# Mutating a minibinder against a bacterial macro domain-containing protein

The target is a bacterial macro domain-containing protein.

Target sequence: MIYKVGNLLEATTQALVNTVNTVGVMGKGIALQFKERFPQNYKLYADACKKGLVEVGKMLVVTERTLEGEKIIINFPTKQQWFKKSQYSFIEEGLKALVQEIKDRDIKSIAIPPLGCGNGGLKWEKIRPMMDRYLSDLQGVEIVVFEPNDAVKEILQNEQTKKEVSLTPGRAMLLYALFRYERLGEVASIFAANKLAYFLQESGEKLKLQFTAYTYGPYAQAVEKVLYSMNGKYLSGLEQMQAKPFEPLKLNWERLTEVEHYIKTSLSDDQRQRIEGLFRVIDGFESTLSLEILSSIHYLLSQDPKLSKQELLLKIQAWNERKKQVIKEEYIGIALEHLDNYSRQLKFA

Starting binder: MSDREALRAYKEAFRALERRLFFAQASGRSNGRGIAEQAFAAANQLRDLKGRIPPREYRRLRRELREVVEAFFERFPEFRERLEEELREL

Predicted structure:
């Protein structure tokens, strides 16, 4: 067995192992790259999942034609659900089946990823000996095992930066708001993007977002999809589509001049004013806690403009246990005072 | 910008700084850099008002800013060297 560092998808072996779940999603990490590079494999995998034919402990094997010839893709289920962790028993059962597939198909060379490690959560120091136990006795087979490392993560990020992405008014406004938010000394995140988009839409921009009451205030899932569509070119950190709400996104500051040019030349004066209005409304509320407070209060008032401070407190406390414990009446008072001043400035400006 | 408009802009900047520091203290999670930059900007705005508003009002605003920034230093002492001279020059 040969252990190496690199991109498994660049391996010249006859067979490649792809780690999958049993529900038909190739949305993260190496699986996403498999979906992009081997579209027929993805189609057959997704169809097999719909029919209940993909199970832990069994391989789904697809031969895909490429410009380099035929490649054997062995889909190795390491998870039952895409959002759950792997288990060592899933890997052990899968390794038994993998060995049998190698023998049955007379596979002469195979590249294998660090099974169940990355997003699966299993420890490489435990998986490596397990792989050695099952694979070391295969004679006449070149086995290349790829180790977990930061270099693989960088390769996946570089491939994302090559995709074609264009600006639209909504994308440019959100990106510009995120750049400006970081210039204020804050950290871009899915949470921050959601709050900036919320206030941008509430200032009159027609983003067609549906904000609903979620754990940290008003939330629109579509904002994540917008961020994902720009991931690679204008930002990074969403390669695996599992970033947590407050996890930092890395903005591509080399693209700032392009975004600024778009803002200047392709947006209306009203749209530029809405960006300015956004930053006036969040002035002094830039932190994650204060953005949550401000947006939650704004959201409640948008549903019922006549709510008193005491009624707002009761609604915040009923929203969820975290808000009840974290958001004090004093914070609501500060937000109300600011929102009242902001409304007056708009009326007189 | 007229002196009245400049004074109003400063008061708005000062209130925003107060809010931002308040929530940084309330949350316990903040890096302080954004607040430091905001405090620096507020100090520059106040300095530009010297001689444009009554001296008694200027001194009151200066005292208020120094109190807020001192509270900031207690929470984020690493920024004291960066800002302390700016406050002395007011």
């Amino acid at each position: 067995m040969i252990y190496k560092v690199g991109n498994l998808l660049e391996a010249t072996t006859q067979a490649l192992v792809n780690t999958v779940n049993t529900v038909g999603v190739m949305g993260k990490g190496i699986a996403l790259q498999f979906k992009e590079r081997f579209p027929q494999n993805y189609k057959l995998y997704a169809d097999a999942c719909k029919k209940g034919l993909v199970e832990v402990g069994k391989m789904l094997v697809v031969t895909e034609r490429t410009l380099e010839g035929e490649k054997i893709i062995i889909n190795f289920p390491t998870k039952q659900q895409w959002f759950k962790k792997s288990q060592y028993s899933f890997i052990e059962e899968g390794l038994k089946a993998l060995v049998q597939e190698i023998k049955d198909r007379d596979i002469k060379s195979i590249a294998i990823p660090p099974l169940g490690c990355g997003n699966g959560g299993l420890k490489w120091e435990k998986i490596r000996p397990m792989m050695d136990r099952y694979l070391s006795d295969l004679q006449g087979v070149e086995i290349v095992v790829f180790e977990p490392n930061d270099a693989v993560k960088e390769i996946l990020q570089n491939e994302q930066t090559k995709k074609e992405v264009s600006l639209t008014p909504g994308r440019a406004m959100l990106l510009y708001a995120l750049f400006r938010y970081e210039r204020l000394g804050e950290v871009a995140s899915i949470f921050a993007a959601n709050k900036l988009a919320y206030f941008l839409q509430e200032s009159g921009e027609k983003l067609k977002l549906q904000f609903t009451a979620y754990t940290y205030g008003p939330y629109a899932q579509a904002v994540e999809k917008v961020l994902y569509s720009m991931n690679g070119k204008y930002l990074s950190g969403l390669e695996q589509m599992q970033a947590k709400p407050f996890e930092p996104l890395k903005l591509n500051w080399e693209r700032l001049t392009e975004v600024e040019h778009y803002i200047k030349t392709s947006l209306s004066d009203d749209q530029r004013q809405r960006i300015e209005g956004l930053f006036r409304v969040i002035d002094g509320f830039e932190s994650t806690l204060s953005l949550e407070i401000l947006s939650s209060i704004h959201y409640l008032l948008s549903q019922d403009p006549k709510l008193s401070k005491q009624e707002l407190l009761l609604k915040i406390q009923a929203w969820n246990e975290r808000k009840k414990q974290v958001i004090k009446e004093e914070y609501i008072g500060i937000a109300l005072e600011h929102l009242d001043n902001y409304s007056r400035q708009l009326k007189f400006a | 910008m007229s002196d009245r408009e400049a004074l109003r802009a400063y008061k708005e900047a000062f209130r925003a700084l107060e809010r931002r520091l308040f929530f940084a203290q309330a949350s316990g999670r903040s890096n302080g850099r954004g607040i430091a930059e905001q405090a620096f900007a507020a100090a520059n705005q106040l300095r530009d008002l010297k001689g444009r508003i009554p001296p008694r009002e200027y001194r009151r605003l200066r005292r208020e800013l120094r109190e807020v920034v001192e509270a900031f230093f207690e929470r984020f002492p690493e920024f004291r060297e960066r800002l302390e001279e700016e406050l002395r020059e007011l």

Nothing here has been tested at the bench: the structures and all changes in binding are a model's predictions.

1. What does lysine in place of Gln38, in the binder's second helix, do? The candidate comes out ahead in the prediction. Glutamine only grazes the target's Asp283, whereas lysine forms salt bridges with both Asp283 and Glu286, so a positive charge appears to suit this acidic loop. This candidate becomes the template, the best design so far, on which mutations are made and judged.

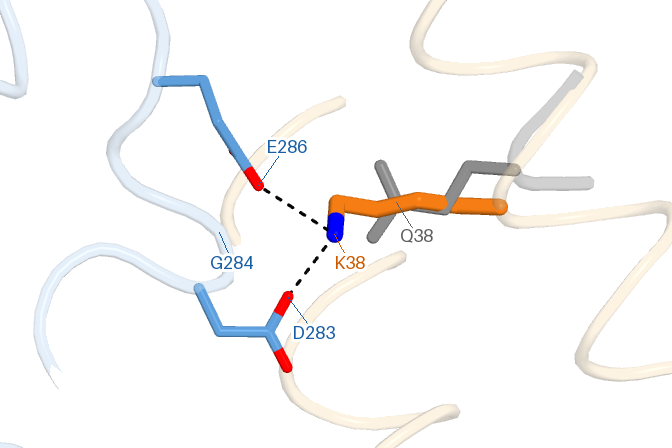
Lysine (orange) in place of the binder's Gln38 (gray), with target residues Asp283, Gly284 and Glu286 in blue. Here and below, any dashes link polar atoms that lie close in one sampled model; the description keeps to bonds found in a majority of the models.

2. How does the binder fare with valine in place of Glu12, in its first helix? Predicted binding is about the same. In the template, glutamate makes only glancing contact with the target's Gln345, and valine does no more than brush the target's Asp283. Little is lost or gained, and the template stays.

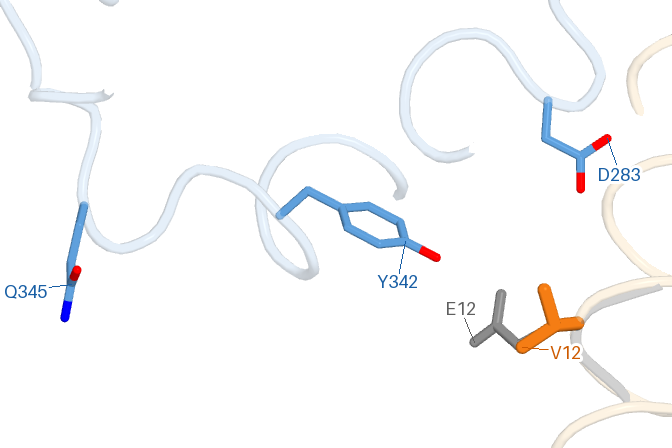
Valine in place of Glu12, with the target's Asp283, Tyr342 and Gln345.

3. What follows from aspartate in place of Asn31, in a binder loop? The candidate draws level in the prediction and is not kept. Asparagine hydrogen-bonds to the backbone of the target's Gly185, while aspartate, which lacks the amide donor, finds no lasting contact. That bond seems dispensable.

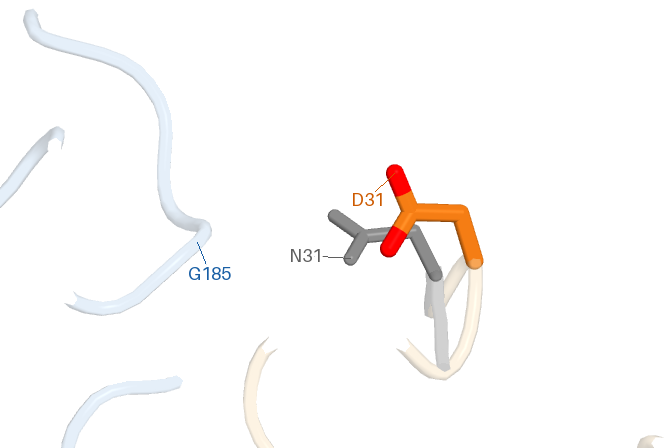
Aspartate in place of Asn31, with the target's Gly185 and the old binder overlaid on the new pose.

4. What happens with proline in place of Phe23, in the binder's first helix? This is a far poorer predicted binder, so phenylalanine stays. Its ring nestles in a largely hydrophobic patch formed by the target's Phe285, Ser290, Ile293, Tyr331 and Ile334, whereas proline scarcely reaches Tyr331. The binder shifts, and its Arg19 and Arg20 lose some contacts, although its Gly34 gains a backbone hydrogen bond to the target's Leu184. Both the vacated patch and proline's tendency to disrupt helices probably contribute.

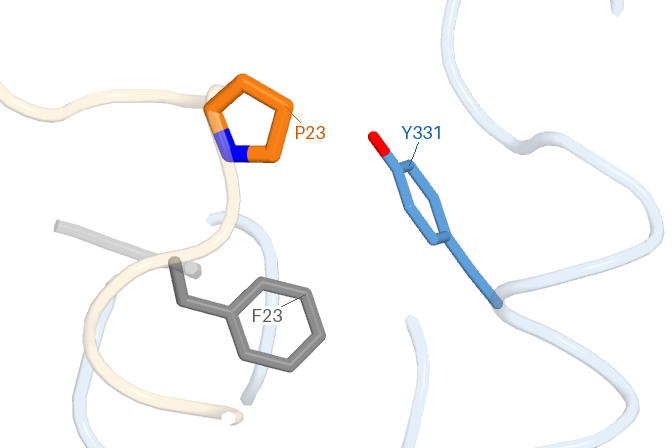
Proline in place of Phe23, with the target's Tyr331 and the old binder overlaid on the new pose.

5. Does tyrosine in place of Arg20, in the same helix, change anything? The prediction hardly moves, and the template keeps arginine. Tyrosine gives up the salt bridges to the target's Glu186 and Glu286 and a hydrogen bond to its Leu184 backbone. However, it hydrogen-bonds to Glu186, still rests against Glu286 and keeps the backbone bond to the target's Gly284. The binder's Asn31 also gains hydrogen bonds to Leu184 and Glu186. These neutral interactions may make up for the lost charge.

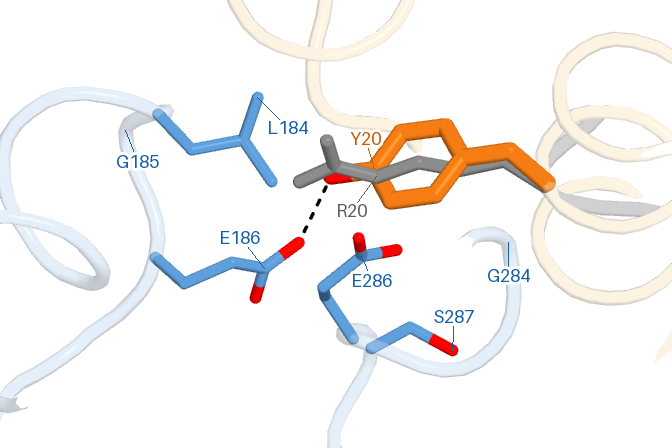
Tyrosine in place of Arg20, with target residues including Leu184, Glu186, Gly284 and Glu286.

6. And what of glutamate in place of the binder's Arg20? The candidate comes out far behind in the prediction and is dropped. The backbone bond to the target's Gly284 survives, but a negative charge now sits near the target's Glu186 and Glu286, and the binder settles differently. Since neutral tyrosine is tolerated, repulsion is a likelier cause than the missing salt bridges alone.

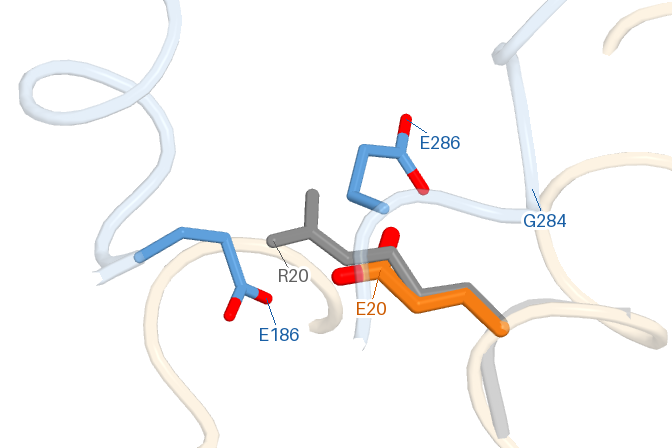
Glutamate in place of Arg20, with the target's Glu186, Gly284 and Glu286 and the old binder overlaid on the new pose.

7. How does glutamate in place of Ala26, in the binder's first helix, compare? It roughly ties with the template in the prediction. Like alanine, it lies against the target's Tyr331, and it adds a hydrogen bond to that residue and a salt bridge to the target's Lys328. The cost of stripping water from charged groups may cancel these gains. Alanine stays.

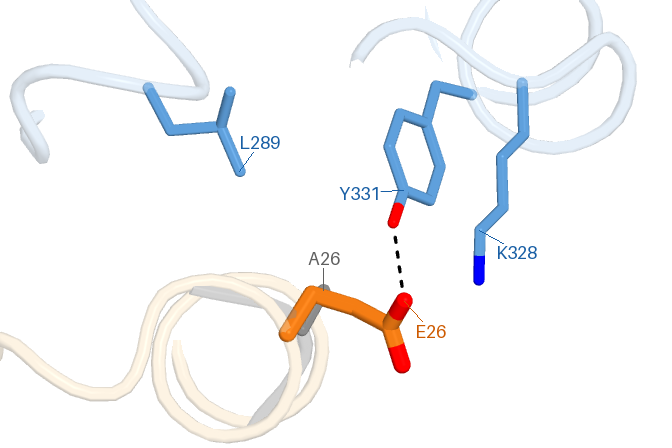
Glutamate in place of Ala26, with the target's Leu289, Lys328 and Tyr331.

8. What is the effect of glutamine in place of Arg75, in the binder's third helix? Predicted binding is essentially unchanged. Neither residue has a persistent contact with the target, which fits the result, and the template stands.

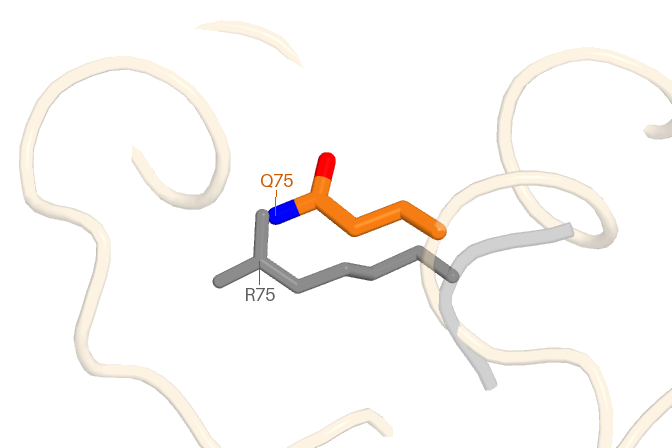
Glutamine in place of Arg75, with no target residue near enough to draw.

9. Where does leucine in place of Lys38, in the second helix, leave the binder? It falls far behind in the prediction. The salt bridges to the target's Asp283 and Glu286 vanish, and leucine makes no stable contact of its own. Lysine has now outdone both a polar and a nonpolar neutral residue, which points to its charge as the useful feature. It remains in the template.

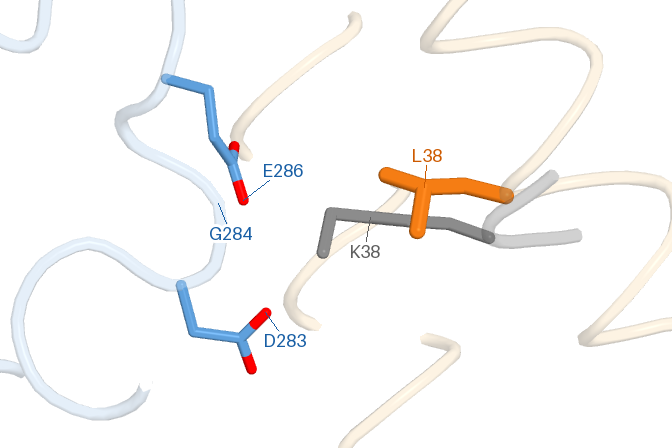
Leucine in place of Lys38, with the target's Asp283, Gly284 and Glu286.

10. What comes of glutamate in place of Ala16, in the binder's first helix? The result is a much poorer predicted binder, which is set aside. Alanine sits against the target's Asp283. With glutamate, the binder cannot be placed reliably, so there are no new contacts to interpret. A longer side chain may crowd this spot, and like charges could add to the difficulty.

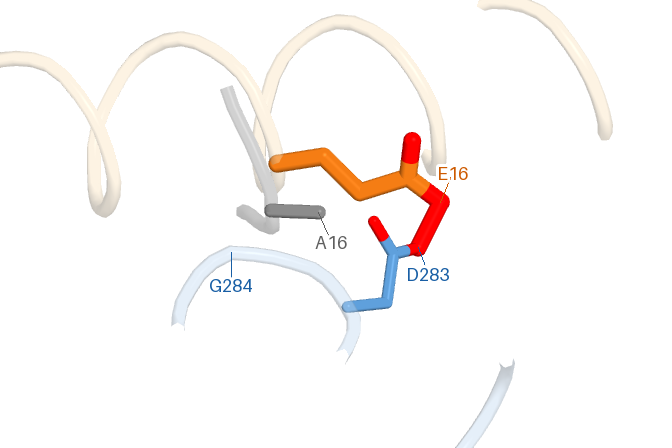
Glutamate in place of Ala16, with the target's Asp283 and Gly284.

11. Does alanine in place of Gly34, in the binder's second helix, make a difference? The candidate is on a par with the template in the prediction. Glycine only skims the target's Leu184 and Gly185, while alanine fits against Gly185 and Glu186, and the binder's Glu37 meets Leu184. Meanwhile the binder's Arg20 gains contact with the target's Ser287 but loses its hydrogen bond to Leu184 and its packing against Glu186 and Glu286. The changes may balance, and glycine stays.

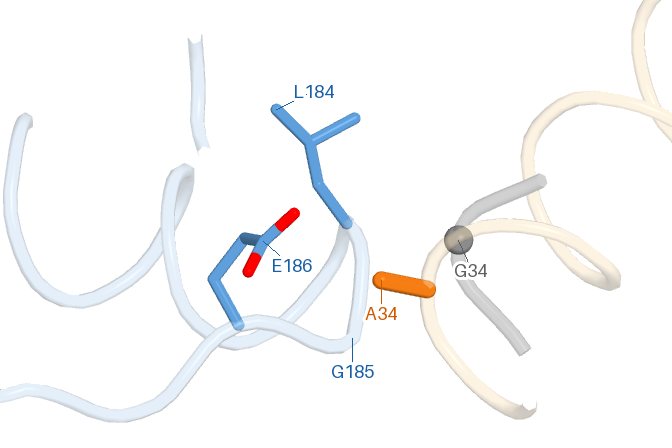
Alanine in place of Gly34, with the target's Leu184, Gly185 and Glu186.

12. How does the binder do with glycine in place of Ala16? It comes out about even in the prediction, so alanine is retained. Without the methyl group, this position has only faint contact with the target's Asp283 and Gly284, while the binder's Arg19 gains a salt bridge to Asp283. The methyl's packing appears to be either minor or replaceable.

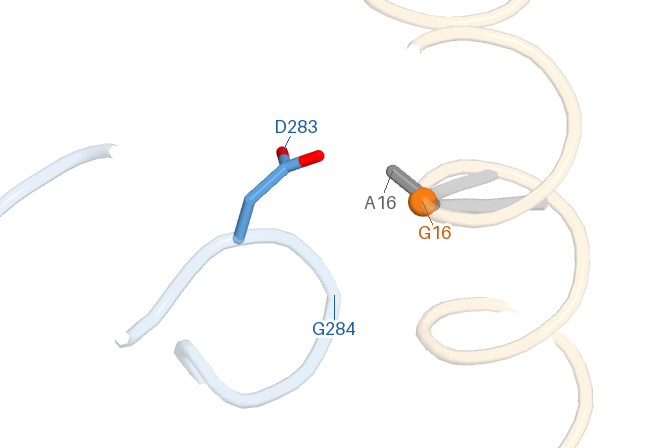
Glycine in place of Ala16, with the target's Asp283 and Gly284.

13. What about arginine in place of the binder's Ala16? This candidate lands far behind in the prediction and is discarded. Arginine still lies against the target's Asp283 and even forms a salt bridge with it, and the binder's Arg29 reaches the target's Phe246. Yet the backbone hydrogen bond between the binder's Arg20 and the target's Gly284 is lost. Long side chains of either charge fare badly here while glycine is tolerated, suggesting that the helix needs a small residue to lie close to the target.

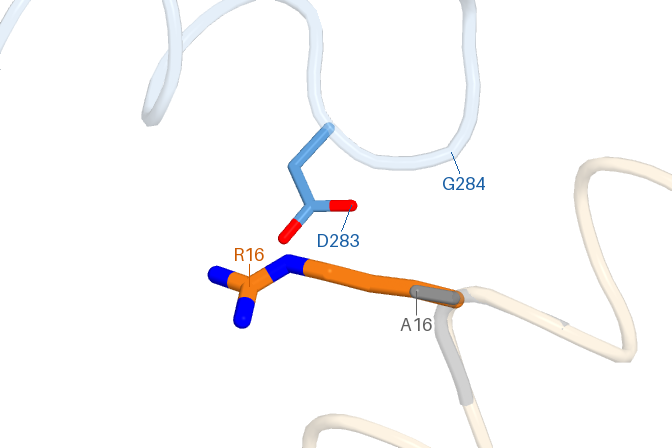
Arginine in place of Ala16, with the target's Asp283 and Gly284 and the old binder overlaid on the new pose.

14. What does glutamate in place of Arg29, in a binder loop, bring? It gives a better predicted binder, which becomes the template. Arginine has no consistent contact with the target, and glutamate lies near the like-charged target residue Glu186, so its own contacts do not explain the gain. Elsewhere, the binder's Arg33 and Glu37 now rest on the target's Gly185 and Leu184, respectively, and its Arg20 trades contacts as in candidate 11. This rearrangement might help, though much of it occurs in that candidate without benefit.

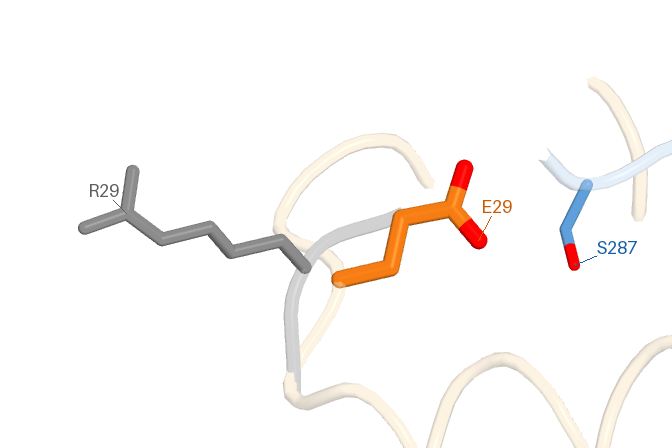
Glutamate in place of Arg29, with the target's Ser287.

The best design overall is candidate 14, which carries lysine in place of Gln38 and glutamate in place of Arg29. It is a far better predicted binder than the starting design, and its interface is modelled with confidence.

Final binder: MSDREALRAYKEAFRALERRLFFAQASGESNGRGIAEKAFAAANQLRDLKGRIPPREYRRLRRELREVVEAFFERFPEFRERLEEELREL

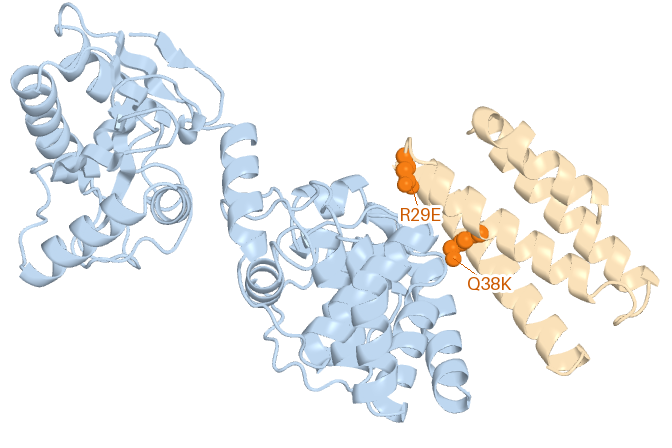
The final complex, with the target pale blue, the binder pale orange and its mutated side chains, Glu29 and Lys38, as orange spheres.

The predictions favor a binder whose first helix carries most of the interface. Its Phe23 supplies a large hydrophobic side chain for the patch around the target's Phe285, Ile293, Tyr331 and Ile334. Alongside, the binder's Phe22 rests on the target's Glu330, Tyr331 and Ile334, and its Arg19 hydrogen-bonds to the target's His338 and Asp283 backbone, though no mutation probes either position.

Facing the target's acidic loops, the predictions favor a positive charge at binder position 38, a hydrogen-bond donor such as arginine or tyrosine at 20, and alanine or glycine at 16. They also prefer glutamate to arginine at 29, for unclear reasons. They disfavor proline at 23, a negative charge at 20, leucine at 38 and long charged side chains at 16, even one that adds a salt bridge.